A Nanobody Against a Helical Face of an Asp23/Gls24 Family Protein

A helix surfaced with alanine, serine and threonine offers a binding partner little to grip, and the acidic side chains around it are costly to withdraw from water. This was the problem posed to a nanobody (VHH) by a site on an Asp23/Gls24 family envelope stress response protein from Bacillota. All structures and outcomes here were computed rather than measured, each effect resting on a model's assessment of the predicted interface.

Target sequence: MAEYKQYITQIQENGSVMISEDVVATIVAHALSEVEGVGSLGIKPGVSIADFANKKNWGKGLKILIAEDNTLTIECGIMVCYGYSVVDVAKDVQAAVTASVESITGTKVESVSVNVCGIVHK

Starting nanobody sequence: DVQLVESGGGLVQPGGSLRLSCAASGFTFSAFSMGWFRQAPGKEREFIGAIKYDGRRTYYAVSEKGRFTISRDNSKNTLYLQMNSLRPEDTAVYYCAASPVGSLRKFTESFVDYWGQGTLVTVSS

In silico complex, binder last:
Amino acid sequence: MAEYKQYITQIQENGSVMISEDVVATIVAHALSEVEGVGSLGIKPGVSIADFANKKNWGKGLKILIAEDNTLTIECGIMVCYGYSVVDVAKDVQAAVTASVESITGTKVESVSVNVCGIVHK
Amino acid sequence: DVQLVESGGGLVQPGGSLRLSCAASGFTFSAFSMGWFRQAPGKEREFIGAIKYDGRRTYYAVSEKGRFTISRDNSKNTLYLQMNSLRPEDTAVYYCAASPVGSLRKFTESFVDYWGQGTLVTVSS
């Protein structure tokens, strides 16, 4: 059976550009990895960028909705390093994900919900 | 449509002060790190400093420490540069810049996604 996949679709002068949800997932994973105080992507330590972005692992650490108006709603899970403010790291994640996705895809991010799934010692 | 529009440039005497503004539109300003660069005639564009989305965390080039202050007002989608104790060496075109970087130490030209057109500052007697 064909798997349904969400796309951002942008009409351009010479045709259209379709940006898959997999691209958005990869952007999110990289953005999370750059935020100080994020100890792990997703719900457990040691999750790579590729594994986090893989749709098999969605529902445990990443949810992406691309609305008909091409606006994005993102939910992502992180584990925070011990000694960091959980709320401050979550706010930094929201900003980084919003800016990275908008910059790379040219689409508006409606919201970013951050689930802090635990603390890691480093 | 993304726009960054600098204003407040002009002629100022040595030792004077000037406040530059950068009005932003077409993107979620409150999510981006913002910064200032300048380019003097015949020189490469150089980094002045940057400020995180929250308006509290800043990073300045060592040479500008203590004379320049970067601030932002997210309710007005505006970035500011307060320049004090101006010298003839500060004569340059000043550029507003926006970047999605998570660390201000990575605020370099290659990671800037949006540039303003620049405003000229001339420091001369």

Residues are numbered sequentially along each chain, without an antibody numbering scheme. Each design was made from, and compared with, the best one so far, called the parent.

The first design carried A31Y in CDR1, where the binder's alanine lay against target A95, T98 and A99. With this substitution, the predicted affinity fell sharply. The nanobody could no longer be placed reliably, suggesting that a phenol ring was too large for a position so near the helix.

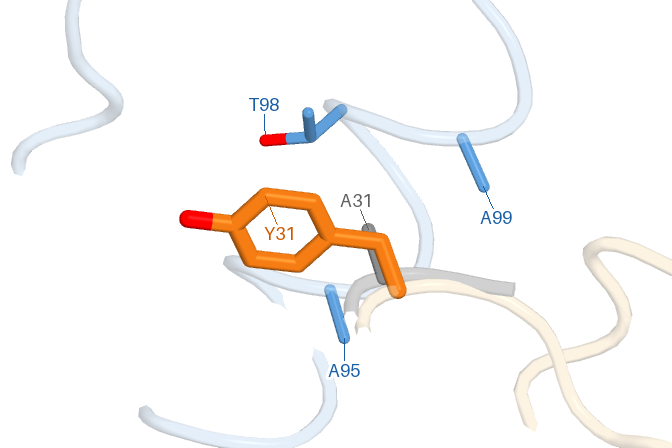
A31Y beside target A95, T98 and A99, with the old side chain in gray, the new one in orange and target residues in blue. These views use one predicted model apiece and draw its polar contacts as dashes; the text follows the consensus of the predictions, so the two can differ.

F32Y added a hydroxyl to the neighbouring binder ring, which rested on target A99 and S103. The expectation from the model was that it greatly weakened binding. No dependable binding arrangement emerged; the hydroxyl may have lacked either room or a hydrogen-bonding partner.

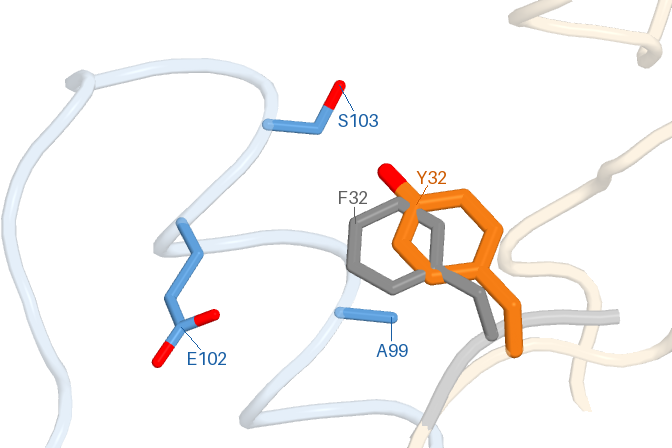
F32Y beside target A99, E102 and S103.

Y53W+S110P altered two loops. Binder Y53, in CDR2, hydrogen-bonded to the side chain and backbone of target D92 and lay against D92 and A95, while S110, in CDR3, had no lasting contact. This variant was predicted to be a far weaker binder than the parent. Its position on the target was uncertain. Loss of the tyrosine hydroxyl was a plausible cause, but proline could also have distorted CDR3.

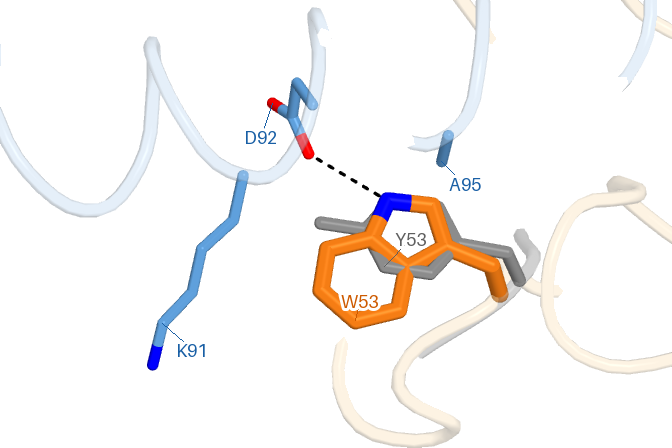
Y53W beside target K91, D92 and A95.

A31Y+Y53W replaced both the binder alanine facing target A95, T98 and A99 and the tyrosine bonded to target D92. The computed affinity dropped steeply, and no well-defined complex formed. Since A31Y had done as much alone, the result said little about tryptophan.

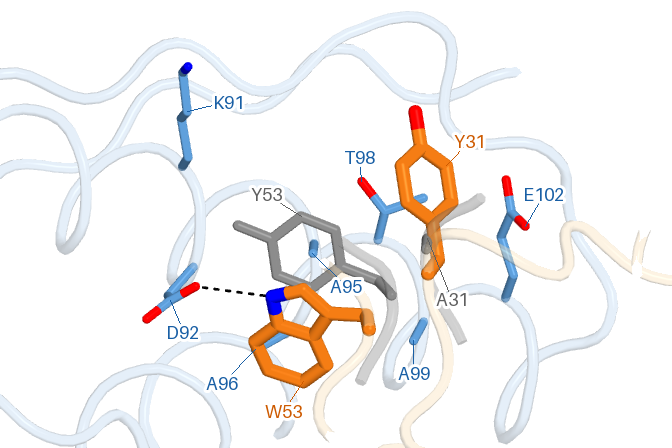
A31Y+Y53W along the target helix, including D92, A95, T98 and A99.

A31V+P100Q changed the same alanine together with a CDR3 proline, both of which touched target A99. The pair was expected to weaken binding greatly. The model found no convincing placement, perhaps because larger side chains held the loops off the helix, although their effects could not be separated.

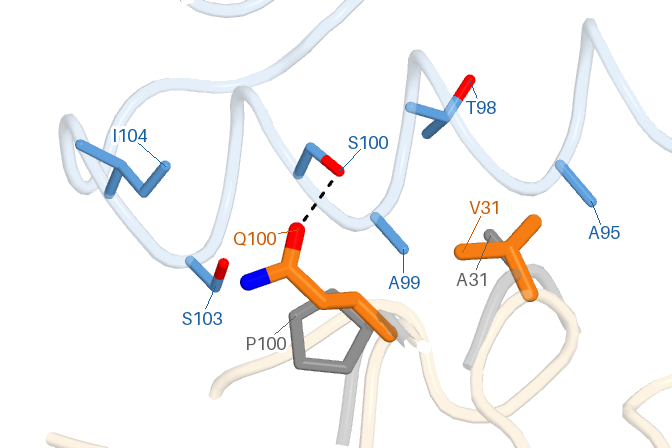
A31V+P100Q near target A95, T98, A99, S100 and S103.

R57S+F111R removed an arginine from CDR2 and placed one in CDR3. Binder R57 had formed a salt bridge with target D92, whereas F111 had no persistent contact. The variant was a stronger binder in the prediction and became the parent. S57 made no regular contact, but binder R56 took over the bridge to D92. The new R111 paired with target E34 in place of binder K106, and binder Y114 settled against target S103. The gain probably came from this rearrangement, though neither substitution could be credited alone.

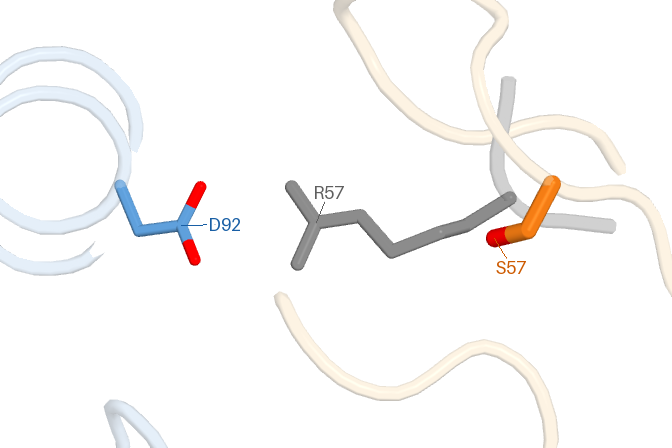
R57S beside target D92.

On this parent, A31L lengthened the side chain that met target A95, T98 and A99. The modelled affinity fell. Leucine still reached A95 and T98, but binder T28 lost its packing against target T98 and its hydrogen bonds to target E102. New contacts from binder K52, P100 and K106, to target D92, S100 and E34 respectively, did not compensate. The added bulk seemed to have levered part of CDR1 away from the helix.

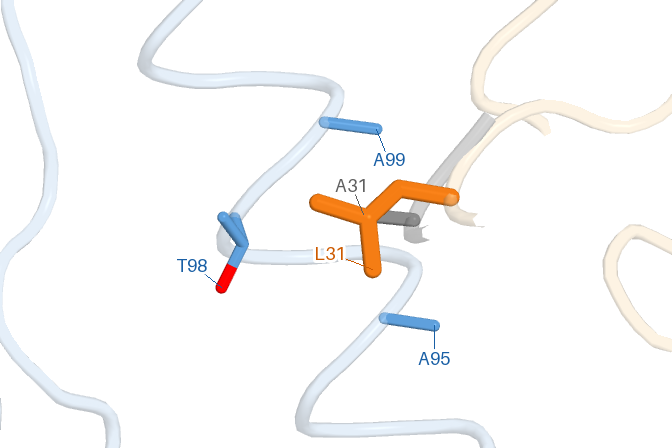
A31L beside target A95, T98 and A99.

P100F put an aromatic side chain where the binder's proline touched target A99. It was predicted to weaken binding severely. The complex was left poorly defined, as might happen if a large ring had no space between loop and helix.

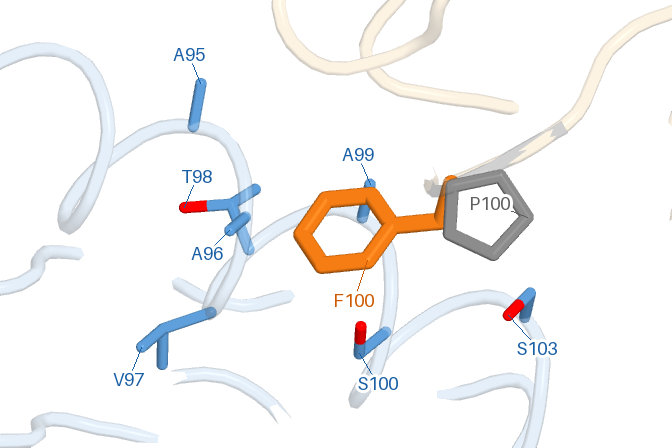
P100F laid onto the parent's pose, near target A96, A99, S100 and S103.

F32M exchanged the binder ring lying on target A99 and S103 for a flexible thioether. The result was computed to be a much weaker binder than the parent. Methionine kept the contact with A99 but lost S103, while binder K52 gained a salt bridge to target D92. Taken with F32Y, this suggested that the position needed the particular shape of phenylalanine, and that being nonpolar or aromatic was not enough.

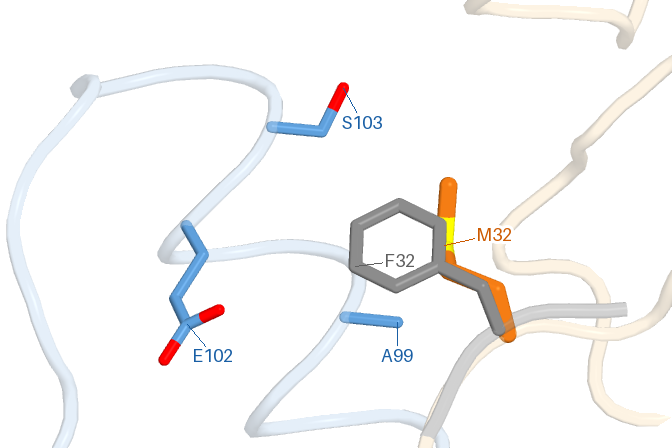
F32M beside target A99, E102 and S103.

P100A reduced the binder proline against target A99 to a residue with only a methyl side chain. The predicted affinity rose, and the substitution was carried forward. Alanine touched both A99 and S100 of the target, and binder K52 bridged to target D92, although binder D113 lost its hydrogen bond to target S103. A smaller residue with a freer backbone probably let CDR3 sit more snugly. The K52 bridge was no guarantee of improvement, having also appeared with A31L and F32M.

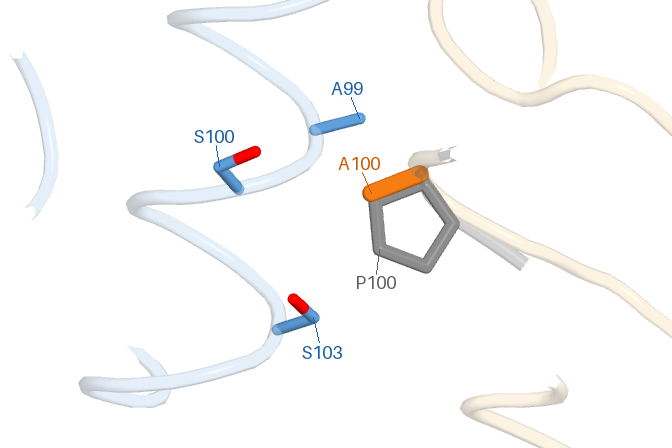
P100A beside target A99, S100 and S103.

R56F+A100Y placed rings where binder R56 paired with target D92 and where binder A100 met target A99 and S100. The model indicated that this greatly weakened binding, and it gave no trustworthy arrangement of the two proteins. Crowding at position 100 would agree with P100F, but removal of the charge may have contributed.

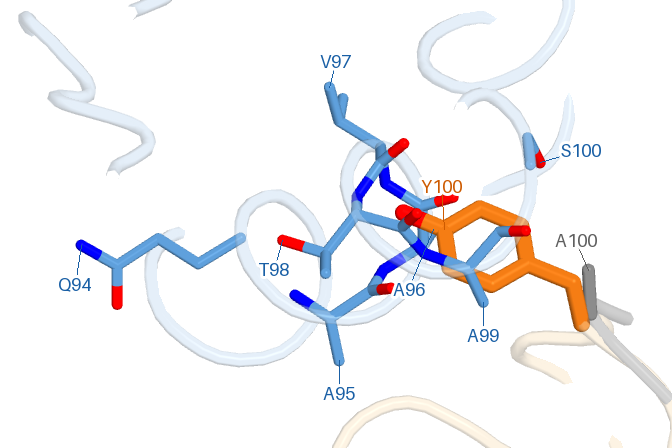
A100Y laid onto the parent's pose, near target A95, A96, A99 and S100.

K106G deleted a CDR3 side chain that only grazed target E34. The variant was predicted to bind about as well as the parent, which was retained. Glycine made no sustained contact. With binder R111 already paired to E34, the lysine was apparently dispensable.

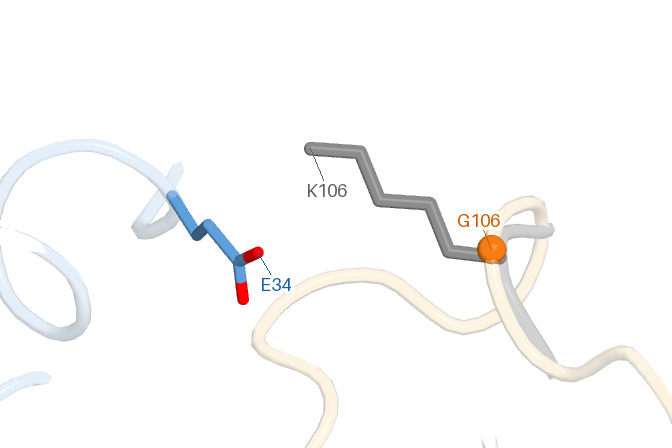
K106G beside target E34.

Y53L+Y114A replaced two binder tyrosines. Y53 hydrogen-bonded to the backbone of target K91 and D92 and to the D92 carboxylate, besides packing against D92 and A95; Y114 leaned on target S103. The computed affinity fell a long way, and the nanobody had no settled position. Leucine could not supply the hydroxyl's bonds and alanine lacked the ring's reach, so either loss might have been responsible.

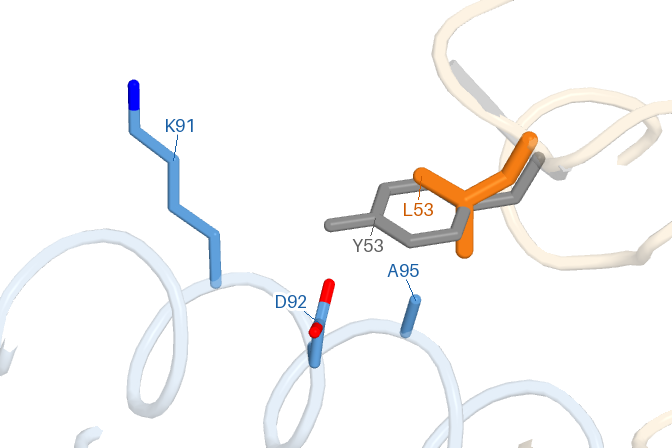
Y53L laid onto the parent's pose, beside target K91, D92 and A95.

Y53M+R56I put nonpolar side chains in place of the CDR2 tyrosine and arginine that converged on target D92. Binding was expected to be far weaker as a result. No reliable complex was obtained, plausibly because the carboxylate now faced groups that could neither donate hydrogen bonds to it nor balance its charge.

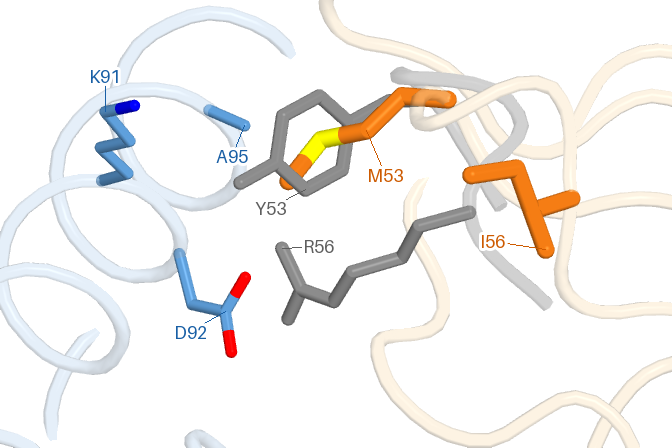
Y53M+R56I near target K91, D92 and A95.

A100Q+D113L changed the binder alanine against target A99 and S100 and the aspartate against target S103. This variant was modelled as a much weaker binder than the parent. Glutamine packed against target S100 and hydrogen-bonded to it and to S103, but gave up A99. Binder L113 merely brushed target S103, and binder Y114 lost contact with it. The new hydrogen bonds apparently did not repay the lost packing, whichever substitution caused more harm.

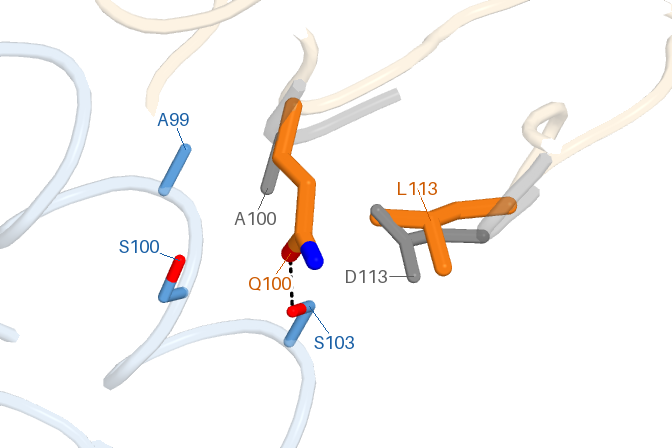
A100Q+D113L near target A99, S100 and S103.

G102P introduced proline at a CDR3 glycine that scarcely reached target E34. The predicted affinity rose, and this design became the parent. Proline packed against target E34 and the adjoining loop residue V35. Its ring probably supplied contact surface that glycine lacked, and may also have steadied CDR3.

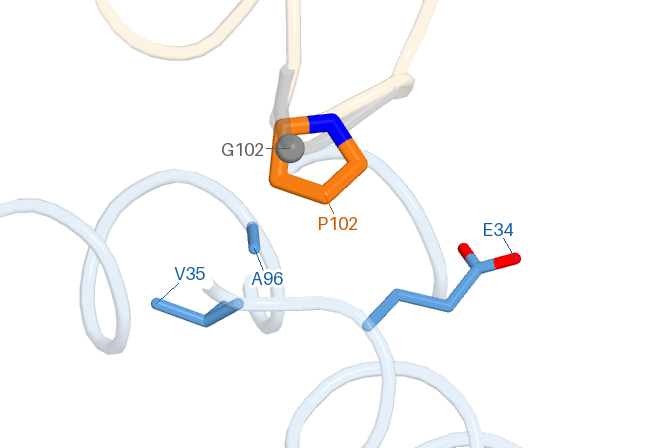
G102P beside target E34, V35 and A96.

S33N+P102V altered a CDR1 serine with no consistent target contact and the proline lying on target E34 and V35. The pair was predicted to leave binding about unchanged, so the parent was kept. Valine preserved the packing, and asparagine did not engage the target. Binder K52 and R111 lost their salt bridges to target D92 and E34, and the contacts did not explain why this cost so little. Valine's fit suggested that compact nonpolar bulk might suffice at position 102, although compensation by S33N could not be excluded.

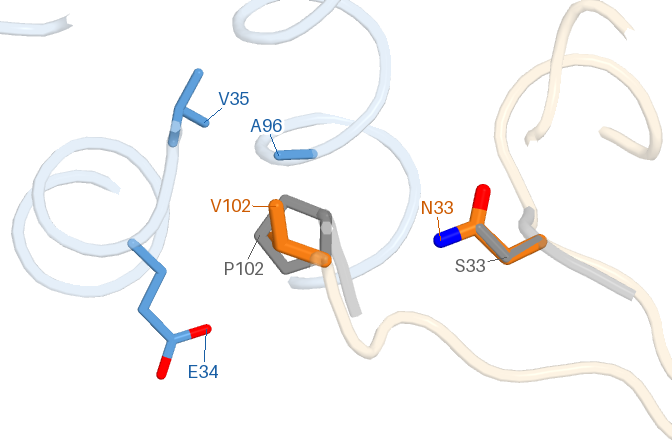
S33N+P102V with target E34, V35 and A96.

The best design overall carried R57S+P100A+G102P+F111R. It was predicted to bind far better than the starting nanobody, through a confidently modelled interface.

Final nanobody sequence: DVQLVESGGGLVQPGGSLRLSCAASGFTFSAFSMGWFRQAPGKEREFIGAIKYDGRSTYYAVSEKGRFTISRDNSKNTLYLQMNSLRPEDTAVYYCAASAVPSLRKFTESRVDYWGQGTLVTVSS

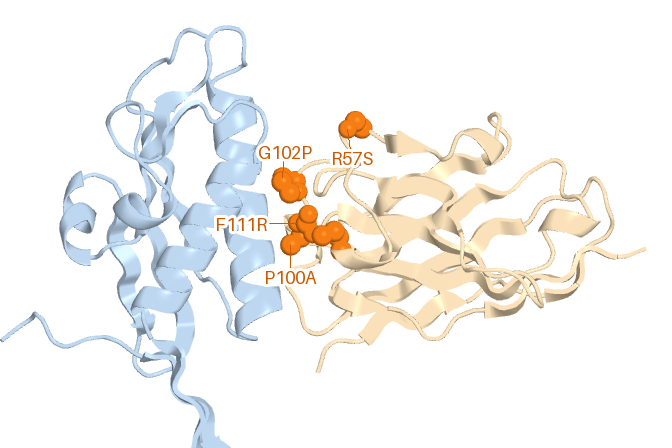
The whole final complex, with the target in pale blue, the binder in pale orange and side chains that differ from the start as orange spheres.

At the centre of this site, the predictions favored small side chains facing small side chains: binder A31 against target A95 and T98, and binder A100 against target A99. Beside them, they favored phenylalanine at binder position 32, spanning target A99 and S103. Binder T28 packed against target T98 and hydrogen-bonded to E102, while binder D113 and Y114 flanked target S103, although none of these three was varied alone.

At the acidic edges, the favored design offered hydrogen-bond donors and positive charge. Binder Y53 bonded to target D92 and the nearby backbone, K52 paired with target D92, R56 with target D88 and D92, and R111 with target E34. Individual salt bridges appeared exchangeable, and binder K106 could be spared. A compact nonpolar residue at binder position 102, proline or possibly valine, suited target E34 and V35.

The predictions argued against added bulk at binder positions 31 and 100, and against even conservative replacement of F32. They also disfavored every design lacking Y53 or R56, though that evidence came only from paired substitutions.